The target is a ClbS/DfsB family four-helix bundle protein.

Target sequence: MTLDEILQDIQALEEDLNSYERKYGVLSETFYESYLNGEEPAEEAWVLDWNDWAGTYEIWLERHKQYQELISTFKKQAPLSELIRRTAYRESISFSA

Starting binder sequence: DDDDDEERRRERFRFRPRVFQAALPFFELVPYREIRDFFRRFYDENPGLTPAELVAVLTPELISFIRSFYGPDFDDSDEAALRAALAAVLA

Computed backbone of the complex, before any changes:
């Protein structure tokens, strides 16, 4: 994915994560810790929401990992100020594999 | 009957994440909204599947879905790996 595509995905993920956070009253990282401990929702009506929330957060983690890898690769070749300059002028940033 | 329905809902809560986790490595090039919409549609159309039925019905649909984003980069080896990962969830 290009940097722009990764950022578009992160923004879409955060919109959905923010909606769950508002509905359930905790940040996604707190929810996810509970989820990883195998804790189940108190209400049957929450079952699908919590599965969707957890899946959304897992993709968010993967897209952030992709972002960090792209940044690390760019840093081997140029300073981050150059990356910011390129993205501010809408230049495409990507690396194969 | 109500106890059976509750047990099946609890089974879905425990089982669906394992399926999603098995597929997650294959979503690196798939836009989030496409992943979200695929699973929402799949579960809406298949609400009462047992774990074995879920894997059997999902597997070909998921392969087709992923292949539409990867093209030739999703080869027979990748397909076999996904099939194996999904089958392993039943073990």
């Amino acid at each position: 994915m290009t940097l722009d595509e990764i950022l578009q995905d992160i923004q879409a993920l955060e919109e959905d994560l923010n909606s769950y956070e508002r509905k359930y009253g905790v940040l996604s990282e707190t929810f996810y810790e509970s989820y990883l401990n195998g804790e189940e929702p108190a209400e049957e009506a929450w079952v699908l929401d919590w599965n969707d929330w957890a899946g959304t957060y897992e993709i968010w983690l993967e897209r952030h990992k992709q972002y960090q890898e792209l940044i690390s690769t760019f840093k081997k070749q140029a300073p981050l100020s150059e990356l910011i300059r390129r993205t501010a002028y809408r230049e495409s940033i990507s690396f194969s594999a | 009957d109500d106890d059976d329905d509750e047990e099946r809902r609890r089974e879905r809560f425990r089982f669906r994440p394992r399926v999603f986790q098995a597929a997650l490595p294959f979503f690196e090039l798939v836009p989030y909204r496409e992943i979200r919409d695929f699973f929402r549609r799949f579960y809406d159309e298949n609400p009462g599947l047992t774990p074995a039925e879920l894997v059997a019905v999902l597997t070909p649909e998921l392969i087709s879905f992923i292949r539409s984003f990867y093209g030739p980069d999703f080869d027979d080896s990748d397909e076999a790996a996904l099939r194996a990962a999904l089958a392993a969830v039943l073990a």

All structures and outcomes described here are computed predictions, and none comes from experiment.

The first round changes P to Y at position 31 of the starting binder, which serves as the reference until a variant betters it. Provided this edit is present, the binder's hold on the target is predicted to loosen greatly. In the reference, P31 lies in a loop and only grazes target D9. The variant cannot be placed reliably on the target, and so faint a contact does not explain the loss. Proline restricts the backbone, so its role may be to shape the loop.

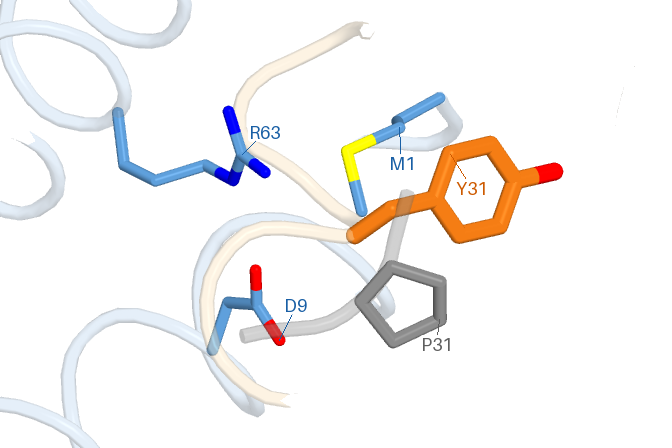
P to Y at binder position 31, overlaid on the reference pose, with the old side chain gray, the new one orange and target M1, D9 and R63 blue. These views use one predicted model apiece and draw its polar contacts as dashes; the text goes by what most predictions agree on, which may be fewer bonds.

Round two pairs Q to F at position 21 with Y to K at position 32. For this pair, predicted binding is far lower. Q21, on binder helix 1, hydrogen-bonds to target E58. Y32, on helix 2, rests against target A12, L13, D16, T56 and I59 and hydrogen-bonds to D16 and T56. No dependable complex emerges for the variant. Lysine plausibly suits this partly nonpolar patch poorly, although either edit could be responsible.

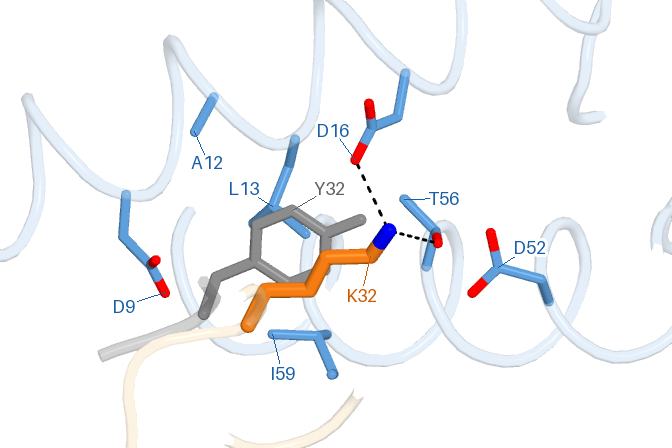
Y to K at binder position 32, with target A12, L13, D16, T56 and I59.

Round three changes V to K at position 30, and the variant's computed affinity falls sharply. In the reference, this loop residue hydrogen-bonds through its backbone to target R63. Lysine could in principle keep that bond, yet the variant's position is unresolved. A disturbed loop or an unwelcome positive charge is possible, but the contacts establish neither.

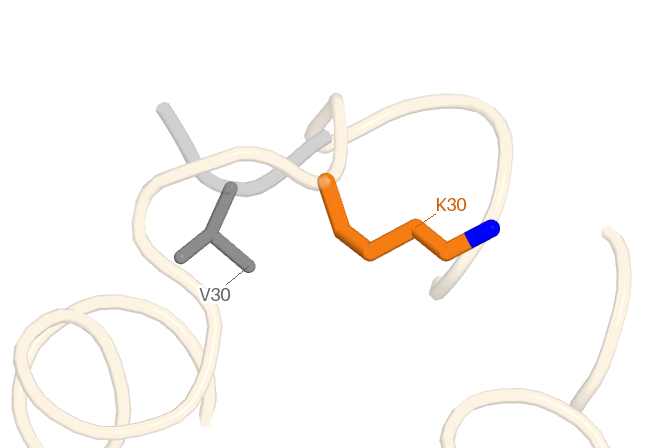
V to K at binder position 30, with no target residue near enough to be drawn.

Round four combines E to L at position 6 with Y to H at position 32. With both present, the modelled hold loosens. On helix 1, leucine removes a like-charge approach to target E44 but makes no lasting contact of its own. H32 keeps the backbone bond to target D9, a hydrogen bond to D16 and packing against L13 and T56, while ceasing to pack against A12, D16 and I59. Elsewhere, binder P17 loses target N51, and binder R33 and R40 gain salt bridges to target D16 and D52. The smaller, more polar ring may cover the patch too poorly for such gains to compensate, though its effect is not isolated.

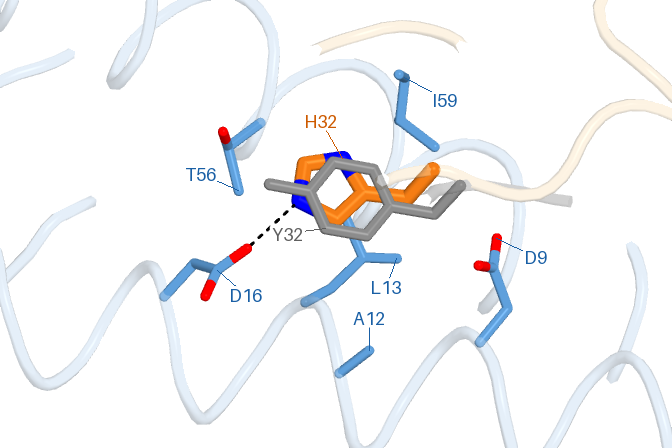
Y to H at binder position 32, among target D9, A12, L13, D16, T56 and I59.

Round five introduces F to K at position 20 and Y to I at position 32. For these edits, predicted binding is much lower. Binder F20 lies over target G55 and I59, where glycine's lack of a side chain lets a ring approach closely. Both edits remove an aromatic ring from around target I59, but without a credible bound structure their effects cannot be separated.

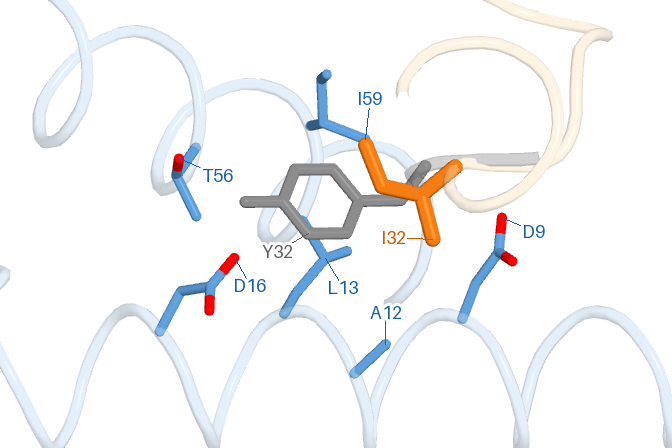
Y to I at binder position 32, beside target A12, L13, D16, T56 and I59.

Round six makes L to K at position 24 and P to G at position 31, and the variant's expected affinity decreases steeply. L24, on helix 1, brushes target E58 and I59, whereas K24 only brushes E58 and forms no salt bridge. G31, like the proline, grazes target D9. The binder loop loses its backbone bonds from F27 to target R63 and from E28 to target Q66, and binder F20 leaves target G55. A loop made more flexible by glycine would fit these losses, although the lysine may contribute.

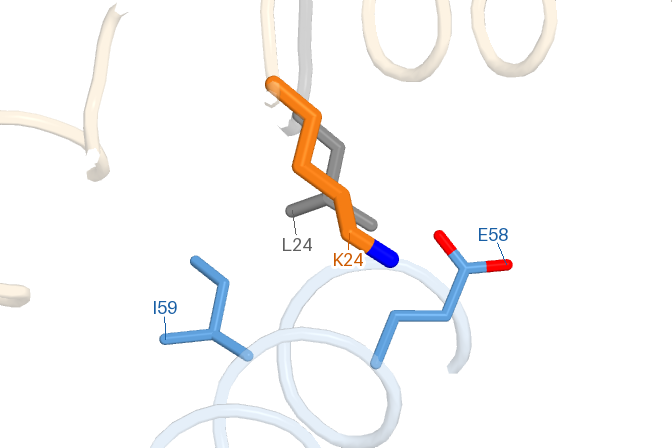
L to K at binder position 24, near target E58 and I59.

Round seven joins R to K at position 9 with V to Y at position 30. Provided both are present, the hold is expected to loosen greatly. R9, on helix 1, lies against target E44 and forms a salt bridge with it. Lysine keeps the charge but offers fewer hydrogen-bond donors, while tyrosine adds bulk to the loop. The variant has no trustworthy placement, so the cause remains open.

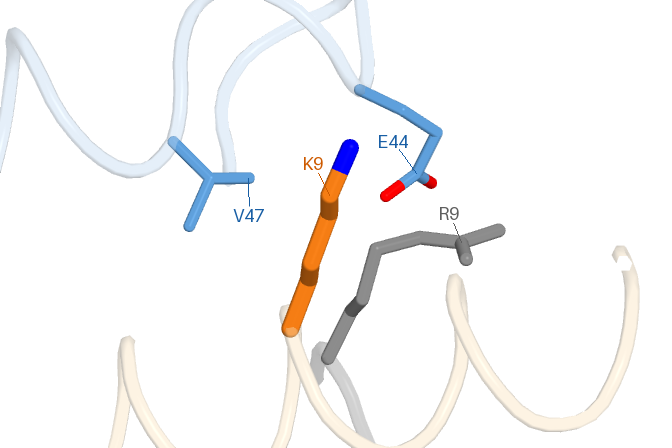
R to K at binder position 9, with target E44 and V47.

Round eight makes Y to K at position 32 alone. For this edit, computed binding is far lower. The bound arrangement is again uncertain, so this substitution suffices for a loss like that in round two. Although target D16 offers an opposite charge, a flexible lysine apparently cannot replace a ring lying across target A12, L13 and I59.

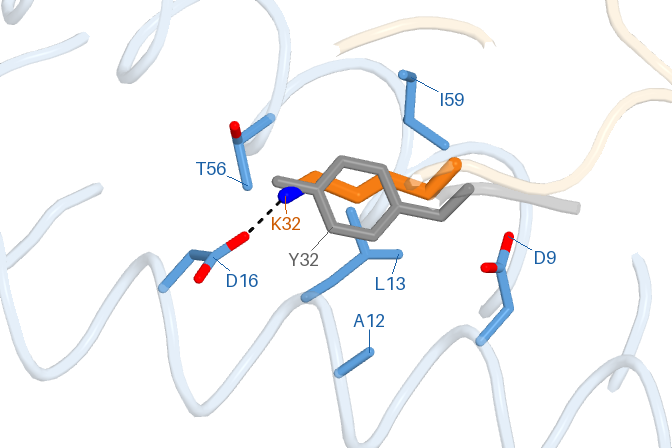
Y to K at binder position 32, among target D9, A12, L13, D16, T56 and I59.

Round nine couples P to G at position 31 with Y to M at position 32, and the variant's predicted affinity drops heavily. The light touch of binder P31 and the broad packing of Y32 give way to an undetermined interface. Methionine is nonpolar but lacks a flat, rigid face, which may matter. The glycine, also present in round six, could equally be at fault.

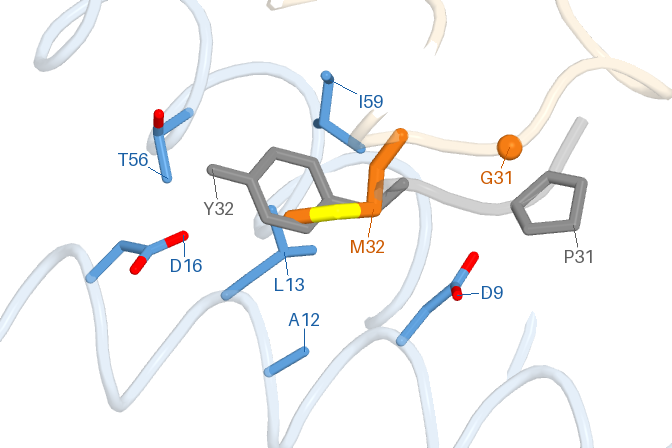
Y to M at binder position 32 and P to G at position 31, with target D9, A12, L13, D16, T56 and I59.

Round ten brings E to Y at position 28 and Y to R at position 32. With these in place, the modelled hold loosens severely. In the reference loop, E28 bonds through its backbone to target Q66 but sits near the like-charged target E62. The variant finds no convincing fit. Any relief of repulsion is perhaps outweighed by the charge at binder position 32, as the lysine result would suggest.

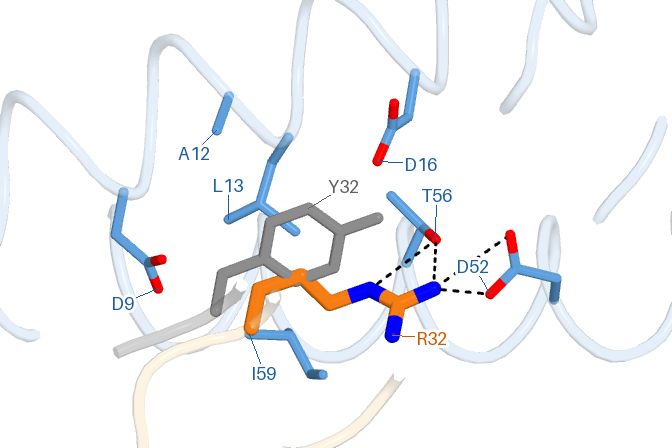
Y to R at binder position 32, with target A12, L13, D16, D52, T56 and I59.

Round eleven combines L to Q at position 29 with Y to F at position 32. For this pair, predicted binding is higher, and both edits pass into a new reference. Binder L29 scarcely reaches target M1, whereas Q29 hydrogen-bonds to its backbone. F32 retains the backbone bond to target D9 and all the tyrosine's packing partners, giving up the hydroxyl's bonds to target D16 and T56. The ring therefore seems to matter more than the hydroxyl, though neither edit can claim the gain alone.

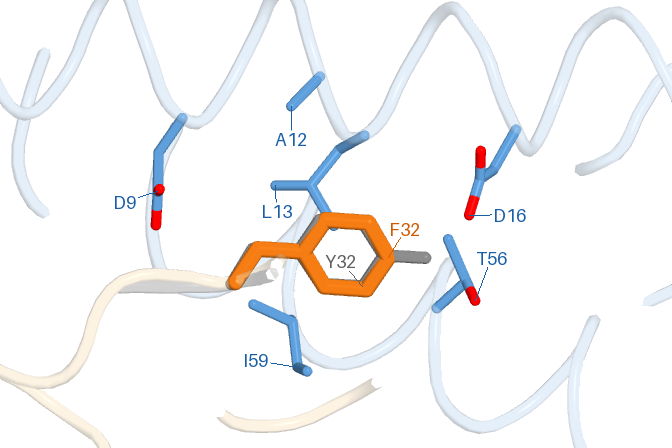
Y to F at binder position 32, among target D9, A12, L13, D16, T56 and I59.

Round twelve makes E to D at position 28 and R to E at position 40, and the variant's computed affinity decreases relative to the new reference. The shorter D28 remains near target E62 and keeps the backbone bond to target Q66, but loses the one E28 now makes to target R63. On helix 2, R40 skims target D16, Y20 and D52, while its replacement makes no persistent contact. Reversing the charge beside these aspartates is plausibly unfavorable, but the loop edit may share the blame.

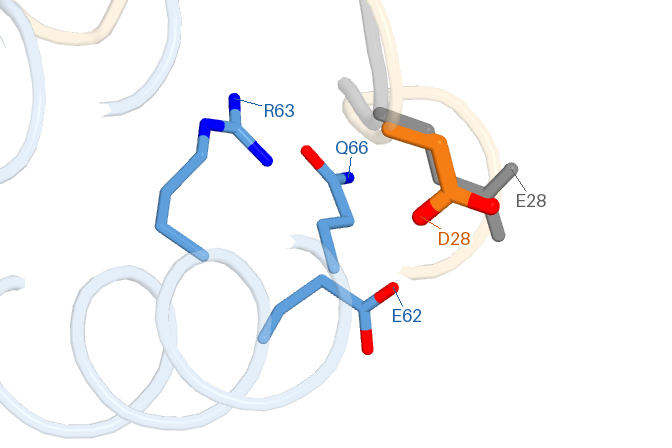
E to D at binder position 28, near target E62, R63 and Q66.

Round thirteen introduces R to T at position 12 and R to I at position 36. Provided both are present, the hold is predicted to loosen greatly. T12 loses the arginine's faint contact with target N51. I36 gives up a salt bridge to target D16 and instead meets target D52, G55 and I59. The binder shifts, gaining contacts with target L36, G38 and E58, but its F13 leaves target V47 and W50 and its R9 no longer packs against target E44. The lost salt bridge may help keep the binder in register.

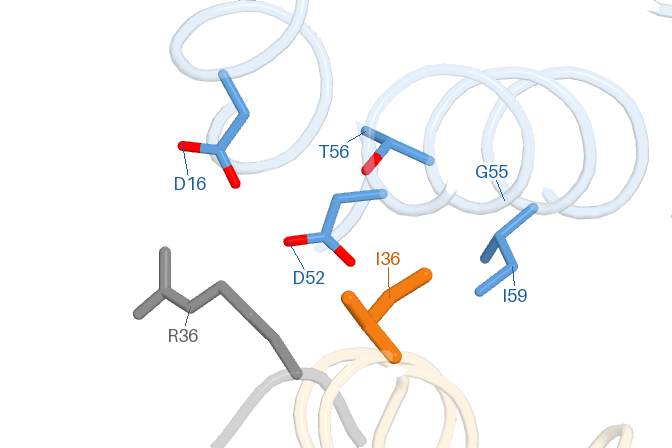
R to I at binder position 36, with target D16, D52, G55, T56 and I59.

Round fourteen changes P to K at position 17. For this edit, modelled binding is higher, and the variant becomes the reference. P17, within helix 1, rests against target Y35 and N51. K17 keeps the Y35 contact and adds a hydrogen bond to that residue's backbone, which proline cannot donate. Binder R9 trades its salt bridge to target E44 for bonds to the backbone of target P41 and A42, while binder Q21 loses its bond to target E58. The gain may reflect the new bonds, a more regular helix without proline, or both.

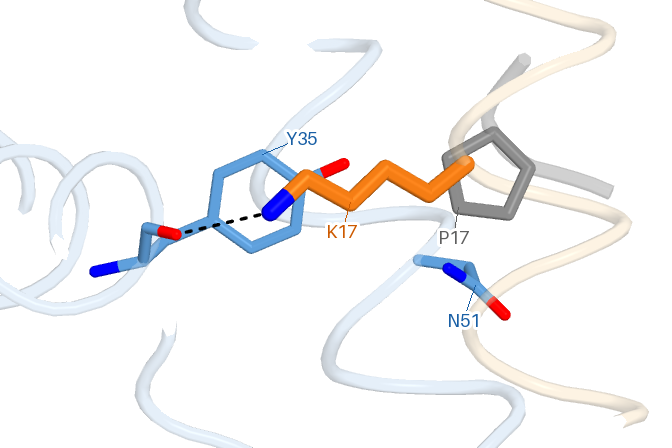
P to K at binder position 17, beside target Y35 and N51.

Round fifteen pairs R to Y at position 10 with P to A at position 47. The variant's predicted affinity is roughly maintained, and neither edit is kept. On helix 1, Y10 settles against target E40, which the arginine only grazes, while binder position 47 has no stable target contact in either form. The added packing brings no evident net benefit.

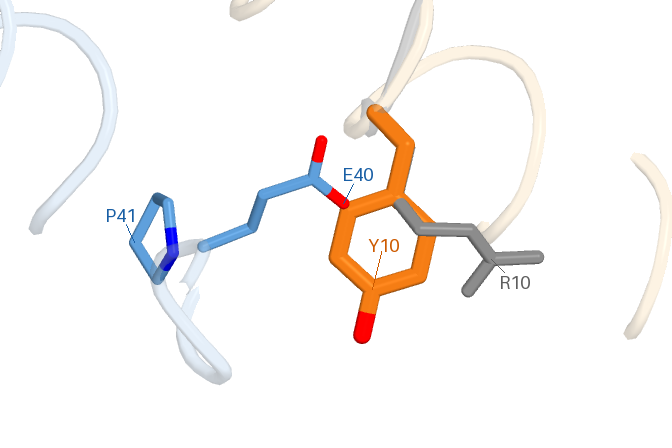
R to Y at binder position 10, near target E40 and P41.

Round sixteen changes F to L at position 13. With this edit present, the computed hold loosens, and the reference stands. F13, on helix 1, nestles among target Y35, E40, P41, V47, W50 and N51. Leucine keeps the backbone bond to target N51 but packs only against V47 and L48, and binder R9 loses its bonds to target P41 and A42. The smaller aliphatic side chain appears unable to fill this partly aromatic pocket.

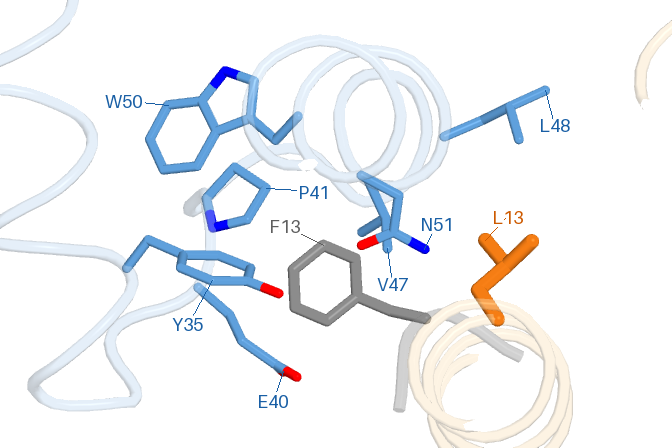
F to L at binder position 13, among target Y35, E40, P41, V47, L48, W50 and N51.

The best design overall carries P to K at position 17, L to Q at position 29 and Y to F at position 32. It is predicted to bind far better than the starting design, and its interface is modelled with confidence.

Final binder sequence: DDDDDEERRRERFRFRKRVFQAALPFFEQVPFREIRDFFRRFYDENPGLTPAELVAVLTPELISFIRSFYGPDFDDSDEAALRAALAAVLA

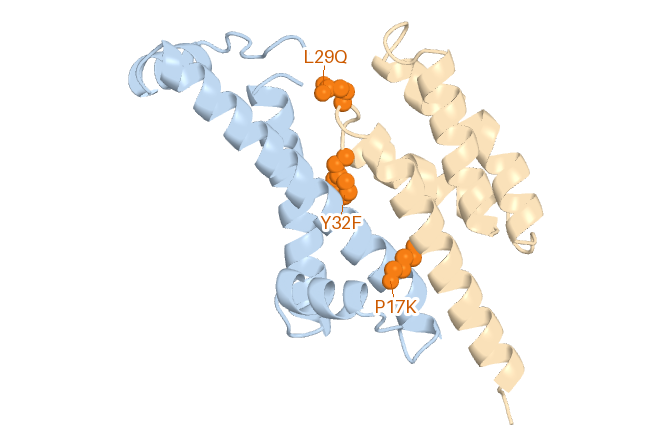
The whole final complex, with the target pale blue, the binder pale orange and the side chains that differ from the start as orange spheres.

Taken together, the predictions favor a binder with aromatic anchors on both contacting helices. F13 occupies the pocket around target Y35, V47 and W50, and F32 covers target A12, L13, T56 and I59, with binder F20 and I35 also meeting I59. Hydrogen-bond donors at binder positions 9, 17 and 29 reach the target's backbone, while arginines at positions 12, 14, 33, 36 and 40 pair with target E44, E40, E15, D16 and D52, respectively. The connecting loop presents its backbone to target R63 and Q66, and appears best left with V30 and P31.

The single edits argue against lysine at binder position 30 or 32, tyrosine at 31 and leucine at 13. Less directly, the paired edits caution against other nonaromatic residues or histidine at 32, glycine at 31, lysine at 20 or 24, and removal of the helix 2 arginines that face the target's acidic surface.